# A helical minibinder for a DUF3244 domain-containing protein

The target is a DUF3244 domain-containing protein from Hallella sp., possibly a single domain of it: MDSQTTYLNYKVATSNGQGSRRCPANLAFLPSTWIDETRLYMKWRCNLGTVNIYVTDAVGHVVLRNIANCNFGEVTSWDISFWATNIYTLFIMVGENSYYDTFSYNASHTC

The starting design is a minibinder of 77 residues: NVSPSGMTEEDERQLSAIFAGVPDEMAGIIARFKNGMSAEELFKIMLRKPDKYSPEIAPRLFTVFRKIERRRRALAQ

The predicted pose of the binder on its target:
């Protein structure tokens, strides 16, 4: 049994070029985001204010919906151990800016 | 069956299900995609019209369109 960590690498979906006064609209200020076999994690690198988070499966069903308002250094995580083997897309929406990355998750019950 | 746009009948059913709340806009968005507009441009269009598209509609559609775009690239090789 191997434990695997996959980091997400956000791409810009939409941008109006405007950031917050504290956090410019810049990929470097998005949370560090990774998954392991059981959880999706975000470590916040900036106080972004209200952040909308969506994860969809390959057919467009929303499997995670959350609103976050977290401070620098905080870590947020969600249990994903019940997700099916699939390709997922994570969206982060901050004001008029939207970012995404697509990742594979393999449901594993092998010991 | 896969059309030249890379879209299957199942894709069309998935898109129709997502568009159930906004049927008048479905044909226009799908036509733009079939005519070569990218999933990213369509995402931007949908987010700029929050009175027509609830916030979760754009992520759902983007996901399906990106799936079709990946299939298009695979077919082009």
């Amino acid at each position: 049994m191997d434990s695997q960590t996959t980091y997400l690498n956000y791409k810009v979906a939409t941008s109006n070029g405007q950031g917050s006064r504290r956090c410019p609209a810049n990929l470097a200020f998005l949370p560090s985001t990774w998954i392991d076999e059981t959880r999706l994690y975000m470590k916040w690198r900036c106080n972004l204010g209200t952040v909308n988070i969506y994860v969809t499966d390959a057919v467009g069903h929303v499997v995670l919906r959350n609103i976050a308002n977290c401070n620098f250094g905080e870590v947020t995580s969600w249990d994903i151990s019940f997700w099916a083997t699939n390709i997922y897309t994570l969206f982060i929406m901050v004001g008029e800016n939207s970012y995404y990355d697509t990742f594979s998750y393999n449901a594993s019950h092998t010991c | 069956n896969v059309s030249p746009s890379g879209m299957t009948e199942e894709d069309e059913r998935q898109l129709s299900a997502i568009f159930a709340g906004v049927p008048d806009e479905m044909a226009g968005i799908i036509a733009r995609f079939k005519n070569g507009m990218s999933a990213e441009e369509l995402f931007k269009i949908m987010l700029r019209k929050p009175d027509k598209y609830s916030p979760e509609i754009a992520p759902r559609l983007f996901t399906v369109f990106r799936k079709i775009e990946r299939r298009r690239r695979a077919l082009a090789q």

The site on the target is a stretch of strands bearing Ala13, Thr14, Tyr54, Thr56, Arg65, Phe91, Met93, Ser98 and Tyr100, flanked by a loop from Asp57 to Val62. The binder meets it with helices 3 and 4 and a small part of helix 1.

All structures and binding effects here come from prediction, not from measurement. Each candidate carries one or more swaps in the binder and is compared with the template, the best design so far.

## 1. Glu40 and Pro59

With Glu40 changed to Ala and Pro59 to Ile, computed binding goes down. On helix 3, Ala40 cannot keep glutamate's hydrogen bond to the target's Tyr100. On helix 4, Ile59 rests on the target's Tyr54 and Phe91, as proline does, and adds Thr56. The lost hydrogen bond may outweigh that extra packing, but the two effects cannot be separated.

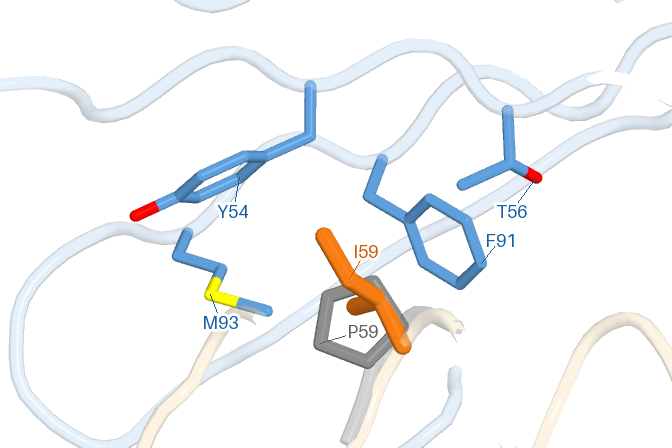
Pro59 to Ile beside the target's Tyr54, Thr56, Phe91 and Met93, with the old side chain gray, the new one orange and target residues blue. Here and below, any dashes link polar atoms that lie close in one sampled model; the text goes by what most predictions agree on, which may be fewer bonds.

## 2. Glu40

Swapping Glu40 to Tyr sends computed binding sharply down. No reliable bound arrangement emerges, so the new contacts are unknown. A bulky, neutral ring is probably a poor substitute for a carboxylate that accepts a hydrogen bond from the target's Tyr100.

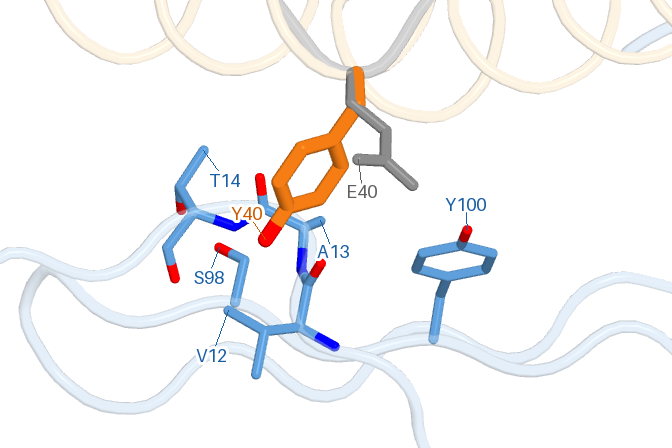
Glu40 to Tyr, laid onto the earlier design's pose, near the target's Ala13, Thr14 and Tyr100.

## 3. Arg60

Arg60 to Lys brings computed binding down steeply, and the binder's placement becomes uncertain. From helix 4, the arginine hydrogen-bonds to the backbone of the target's Gly60 and lies against that residue and Val62. Lysine keeps the charge, so the loop seems to need arginine's reach or its flat guanidinium group.

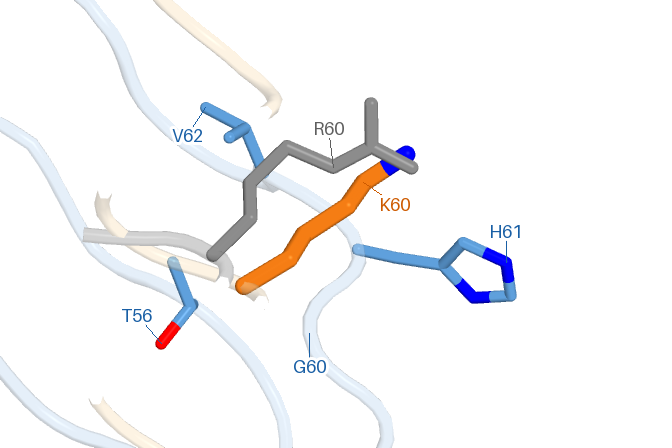
Arg60 to Lys by the target's Gly60, His61 and Val62.

## 4. Lys44

Changing Lys44 to Asn leaves computed binding about level, and the template stays. Both side chains lean from helix 3 onto the target's Thr14, and asparagine adds a hydrogen bond to its Asn16. Such a bond may do little more than replace one with water.

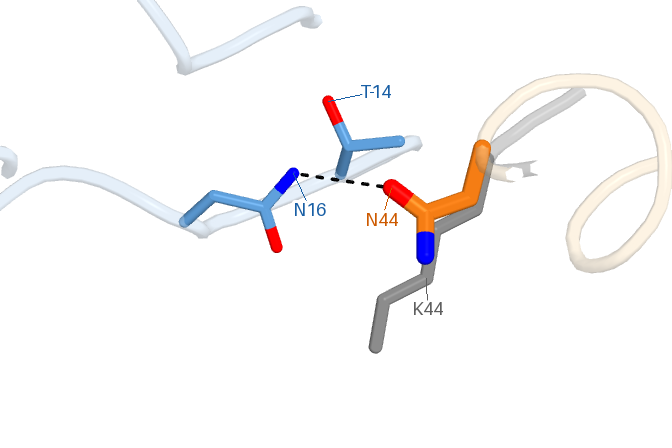
Lys44 to Asn with the target's Thr14 and Asn16.

## 5. Arg66

For Arg66 to His, computed binding hardly moves, so the swap is not kept. This helix 4 position gives up a hydrogen bond to the target's Tyr100 and only grazes Thr102. That bond appears dispensable.

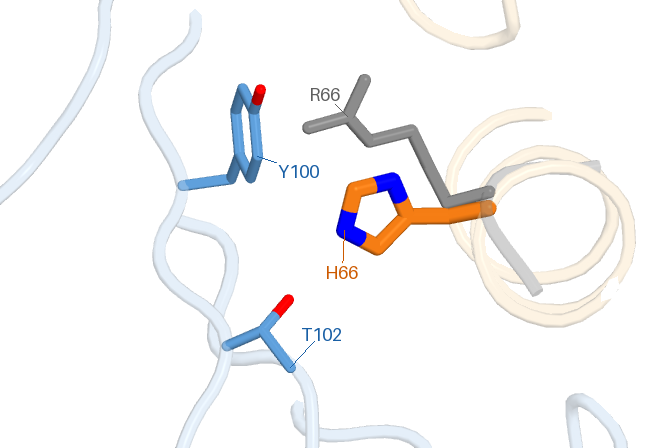
Arg66 to His near the target's Tyr100 and Thr102.

## 6. Pro59

When Pro59 becomes Val, computed binding goes up, and this candidate becomes the template. Valine keeps the target's Tyr54 and Phe91 and also reaches Thr56, suggesting that a compact, branched side chain fills the space between them well. Elsewhere, the binder's Glu56 gains the target's Val62, while its Leu47 eases off Met93. Isoleucine touches the same residues as valine, but is tried only alongside Ala40.

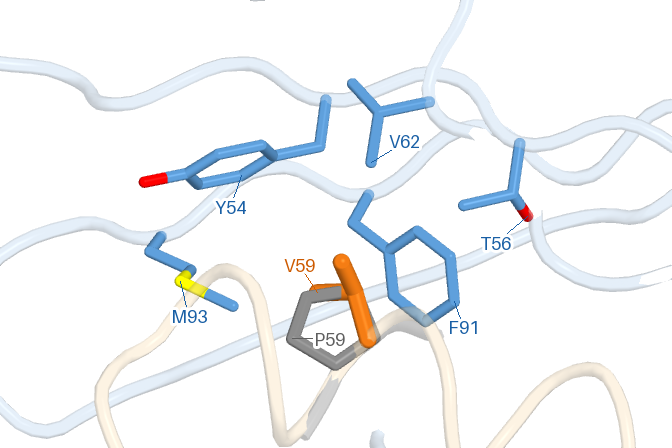
Pro59 to Val among the target's Tyr54, Thr56 and Phe91.

## 7. Arg48 and Val64

Pairing Arg48 to Lys with Val64 to Asp drives computed binding far down, leaving no trustworthy model of the complex. In the template, Arg48 on helix 3 only brushes the target's Asn16, and Val64 on helix 4 its Val59 and Gly60. Placing a charge beside that nonpolar stretch, or disturbing the binder's own fold, could be costly, though neither swap is tested alone.

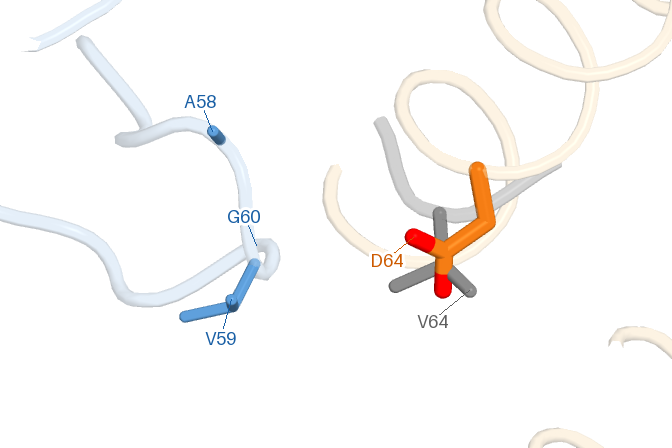
Val64 to Asp beside the target's Ala58, Val59 and Gly60.

## 8. Glu40, Arg60 and Phe62

This candidate combines Glu40 to Thr, Arg60 to Tyr and Phe62 to Tyr, and computed binding goes down heavily. The prediction cannot place the binder with confidence. The swaps remove the side chains that hydrogen-bond to the target's Tyr100 and Gly60, and alter a helix 4 ring that sits against its Phe91 and Tyr100. Any of them could contribute.

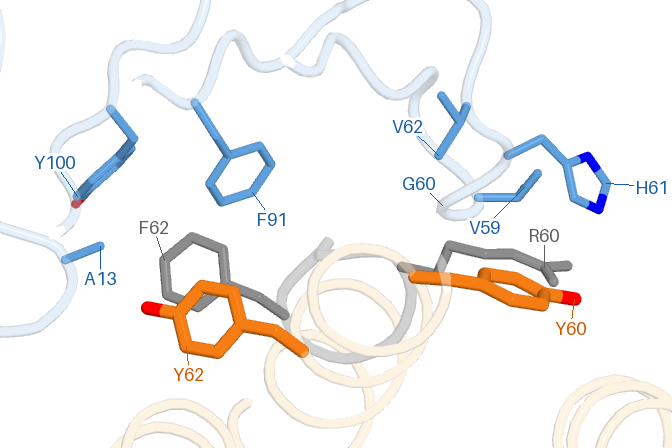
Arg60 to Tyr and Phe62 to Tyr, with the target's Gly60, Val62, Phe91 and Tyr100.

## 9. Phe62

On its own, Phe62 to Tyr takes computed binding a long way down. The ring still meets the target's Phe91 and Tyr100 and even gains a hydrogen bond to the latter, while the binder's Arg60 loses its packing against the target's Gly60. The contacts hardly explain so large a drop; the hydroxyl may be awkward to bury or may nudge the helix.

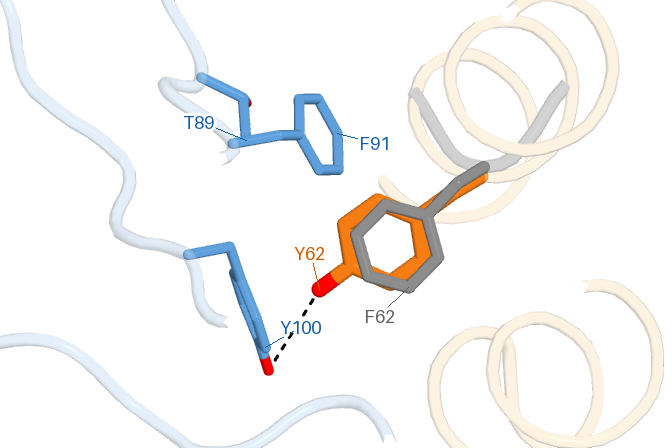
Phe62 to Tyr with the target's Thr89, Phe91 and Tyr100.

## 10. Val59

Replacing the binder's Val59 with Met makes computed binding go down markedly. Methionine keeps the target's Tyr54 and Phe91 but trades Thr56 for Met93. The binder's Phe43 loses Met93 and its Pro55 loses Tyr54, suggesting that the longer chain displaces its neighbours.

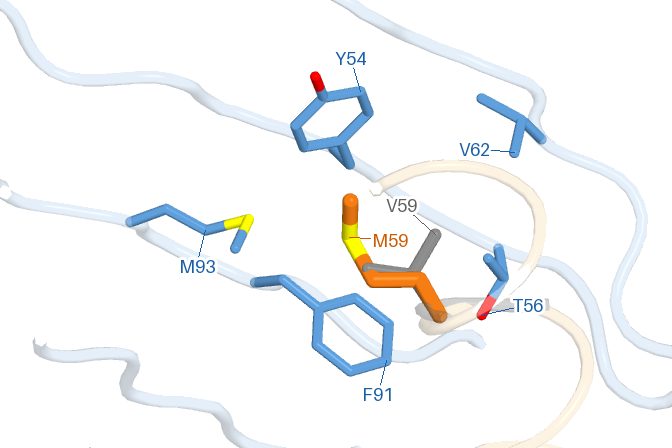
Val59 to Met among the target's Tyr54, Thr56, Phe91 and Met93.

## 11. Leu47

Computed binding holds steady with Leu47 to His, and the template is unchanged. Leucine, on helix 3, only skims the target here, whereas histidine settles on its Thr14 and hydrogen-bonds to Ser98. As at position 44, an added polar contact brings no clear benefit.

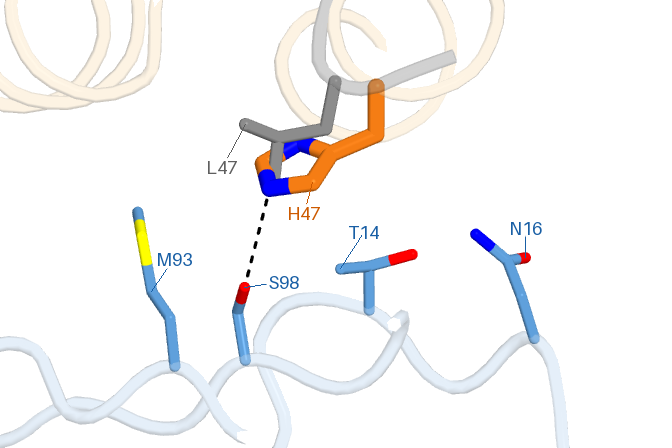
Leu47 to His near the target's Thr14, Met93 and Ser98.

## 12. Leu47, Phe62 and Arg66

With Leu47 to Arg, Phe62 to Tyr and Arg66 to Lys together, computed binding goes down. Arg47 lies on the target's Thr14 and Met93, Tyr62 again hydrogen-bonds to Tyr100, and Lys66 finds no lasting partner. Tyr62 is the likeliest cause, given its effect alone. The drop is smaller this time, so the other swaps may partly compensate.

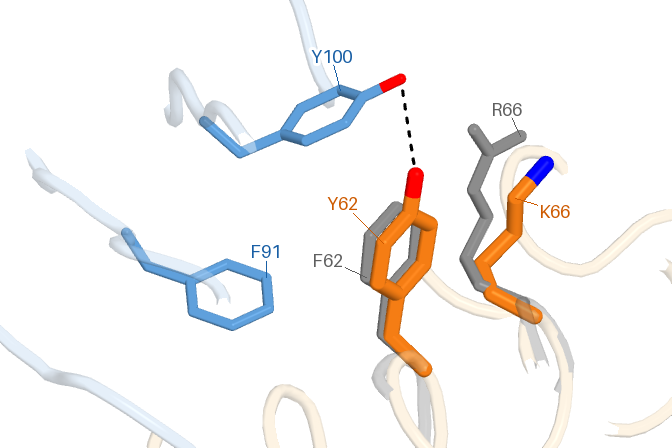
Phe62 to Tyr and Arg66 to Lys by the target's Phe91 and Tyr100.

## 13. Lys44 and Leu47

Lys44 to Ile plus Leu47 to Arg leaves computed binding essentially unchanged, and the pair is not adopted. Ile44 keeps the target's Thr14, Arg47 makes only glancing contact, and the binder's Phe43 slips off the target's Phe91 and Met93. Position 44 seems to accept charged, polar and nonpolar residues alike.

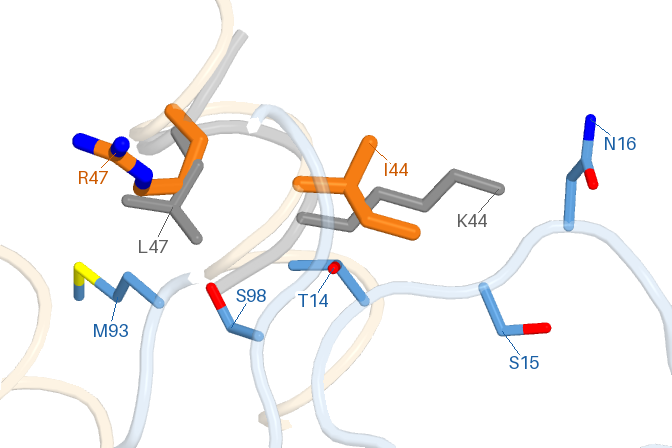
Lys44 to Ile and Leu47 to Arg near the target's Thr14, Met93 and Ser98.

## 14. Gln14 and Leu47

Combining Gln14 to Leu with Leu47 to Arg, the next candidate sees computed binding go up, and both swaps enter the template. On helix 1, leucine takes over glutamine's contact with the target's Val59, a plausibly better match for that nonpolar side chain. Arg47 now rests firmly on the target's Thr14 and Met93. Neither swap is isolated, so the gain belongs to the pair.

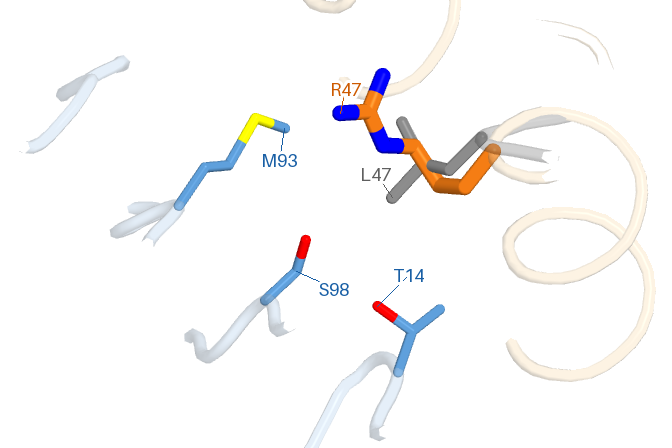
Leu47 to Arg with the target's Thr14, Met93 and Ser98.

## 15. Arg66, Lys67 and Ile68

Helix 4 takes Arg66 to His, Lys67 to Arg and Ile68 to Ala, and computed binding goes up; all three pass into the template. Where lysine only grazes the target's loop, Arg67 hydrogen-bonds to the backbone of its Ala58. Position 66 stays marginal, and position 68 has no persistent target contact before or after. The new bond is an attractive explanation, though it is never tested alone.

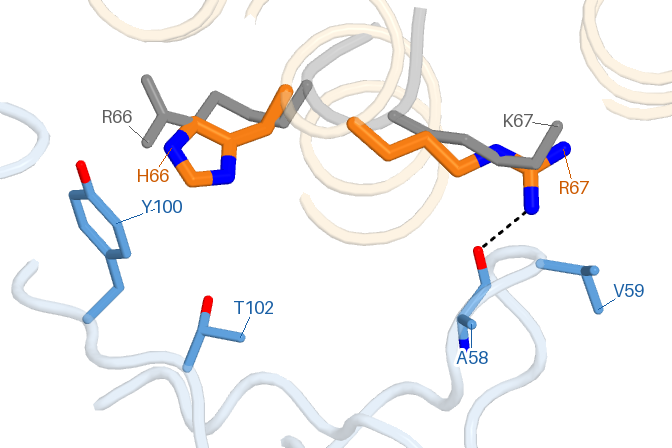
Lys67 to Arg and Arg66 to His with the target's Ala58, Val59, Tyr100 and Thr102.

## 16. Phe43, Val59 and Arg60

Changing the binder's Phe43 to Leu, Val59 to Leu and Arg60 to Pro pulls computed binding sharply down. On helix 3, Leu43 keeps the target's Thr14 but loses Ala13 and Ser98, while on helix 4 Leu59 loses Thr56. Pro60 forfeits the hydrogen bond to the target's Gly60 and the contact with Val62, and may distort the helix. A new bond from the binder's Arg47 to the backbone of the target's Gly95 does not offset these combined losses.

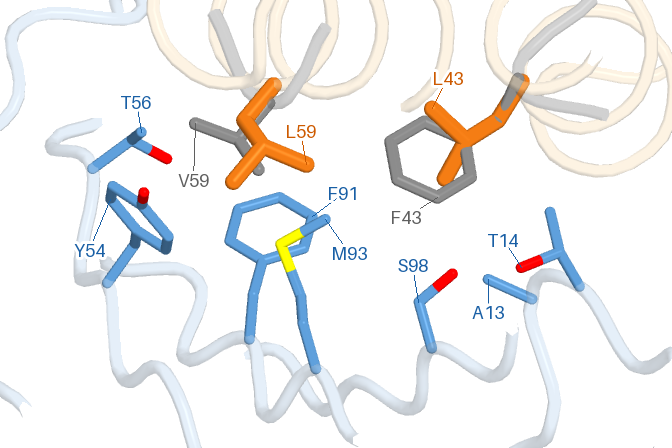
Val59 to Leu and Phe43 to Leu with the target's Ala13, Thr14, Tyr54, Thr56 and Phe91.

## 17. Glu10, Val59 and His66

With the binder's Glu10 swapped to Val, Val59 to Tyr and His66 to Leu, computed binding goes far down. Position 10, on helix 1, loses a faint touch on the target's Val59, and Leu66 settles against its Tyr100. Tyr59 stretches to hydrogen-bond with the target's Ser98 but leaves Thr56, as methionine and leucine do. An oversized residue at 59 is a reasonable suspect, although the other swaps may contribute.

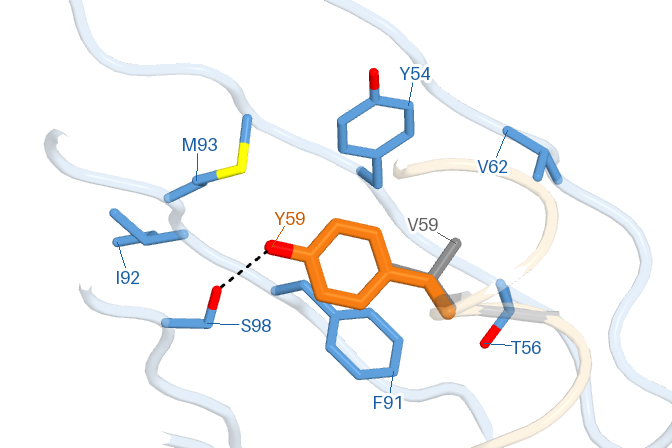
Val59 to Tyr among the target's Tyr54, Thr56, Phe91 and Ser98.

## What the target wants from a binder

The best design overall is candidate 15: NVSPSGMTEEDERLLSAIFAGVPDEMAGIIARFKNGMSAEELFKIMRRKPDKYSPEIAVRLFTVFHRAERRRRALAQ

It carries Gln14 to Leu, Leu47 to Arg, Pro59 to Val, Arg66 to His, Lys67 to Arg and Ile68 to Ala. Its computed binding is far above that of the start, and its interface is predicted with confidence.

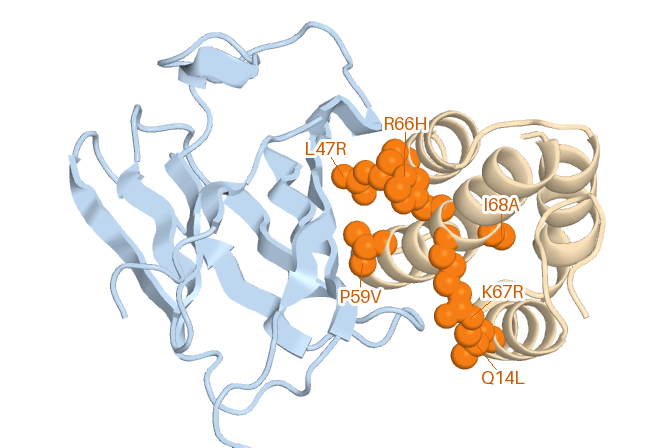
The final complex, with the target pale blue, the binder pale orange and the side chains that differ from the start as orange spheres.

The predictions favor a closely fitted nonpolar centre on the binder: a compact valine at 59 against the target's Tyr54, Thr56 and Phe91, and phenylalanine at 62 against its Phe91 and Tyr100. The binder's Phe43, Pro55 and Leu14 extend this packing, though none is varied alone.

Around that centre, they favor glutamate at 40 for the target's Tyr100, and arginine at 60, and probably at 67, for the loop backbone. The binder's Thr63 hydrogen-bonds to the target's Thr56, and its Glu56 forms a salt bridge with Arg65, both untested by swaps. Binder positions 44, 47 and 66 appear tolerant.

The predictions argue against long or bulky side chains at 59, a hydroxyl on the ring at 62, replacing Glu40 or Arg60, and possibly a charge at 64. An extra hydrogen bond is not in itself a sign of better computed binding.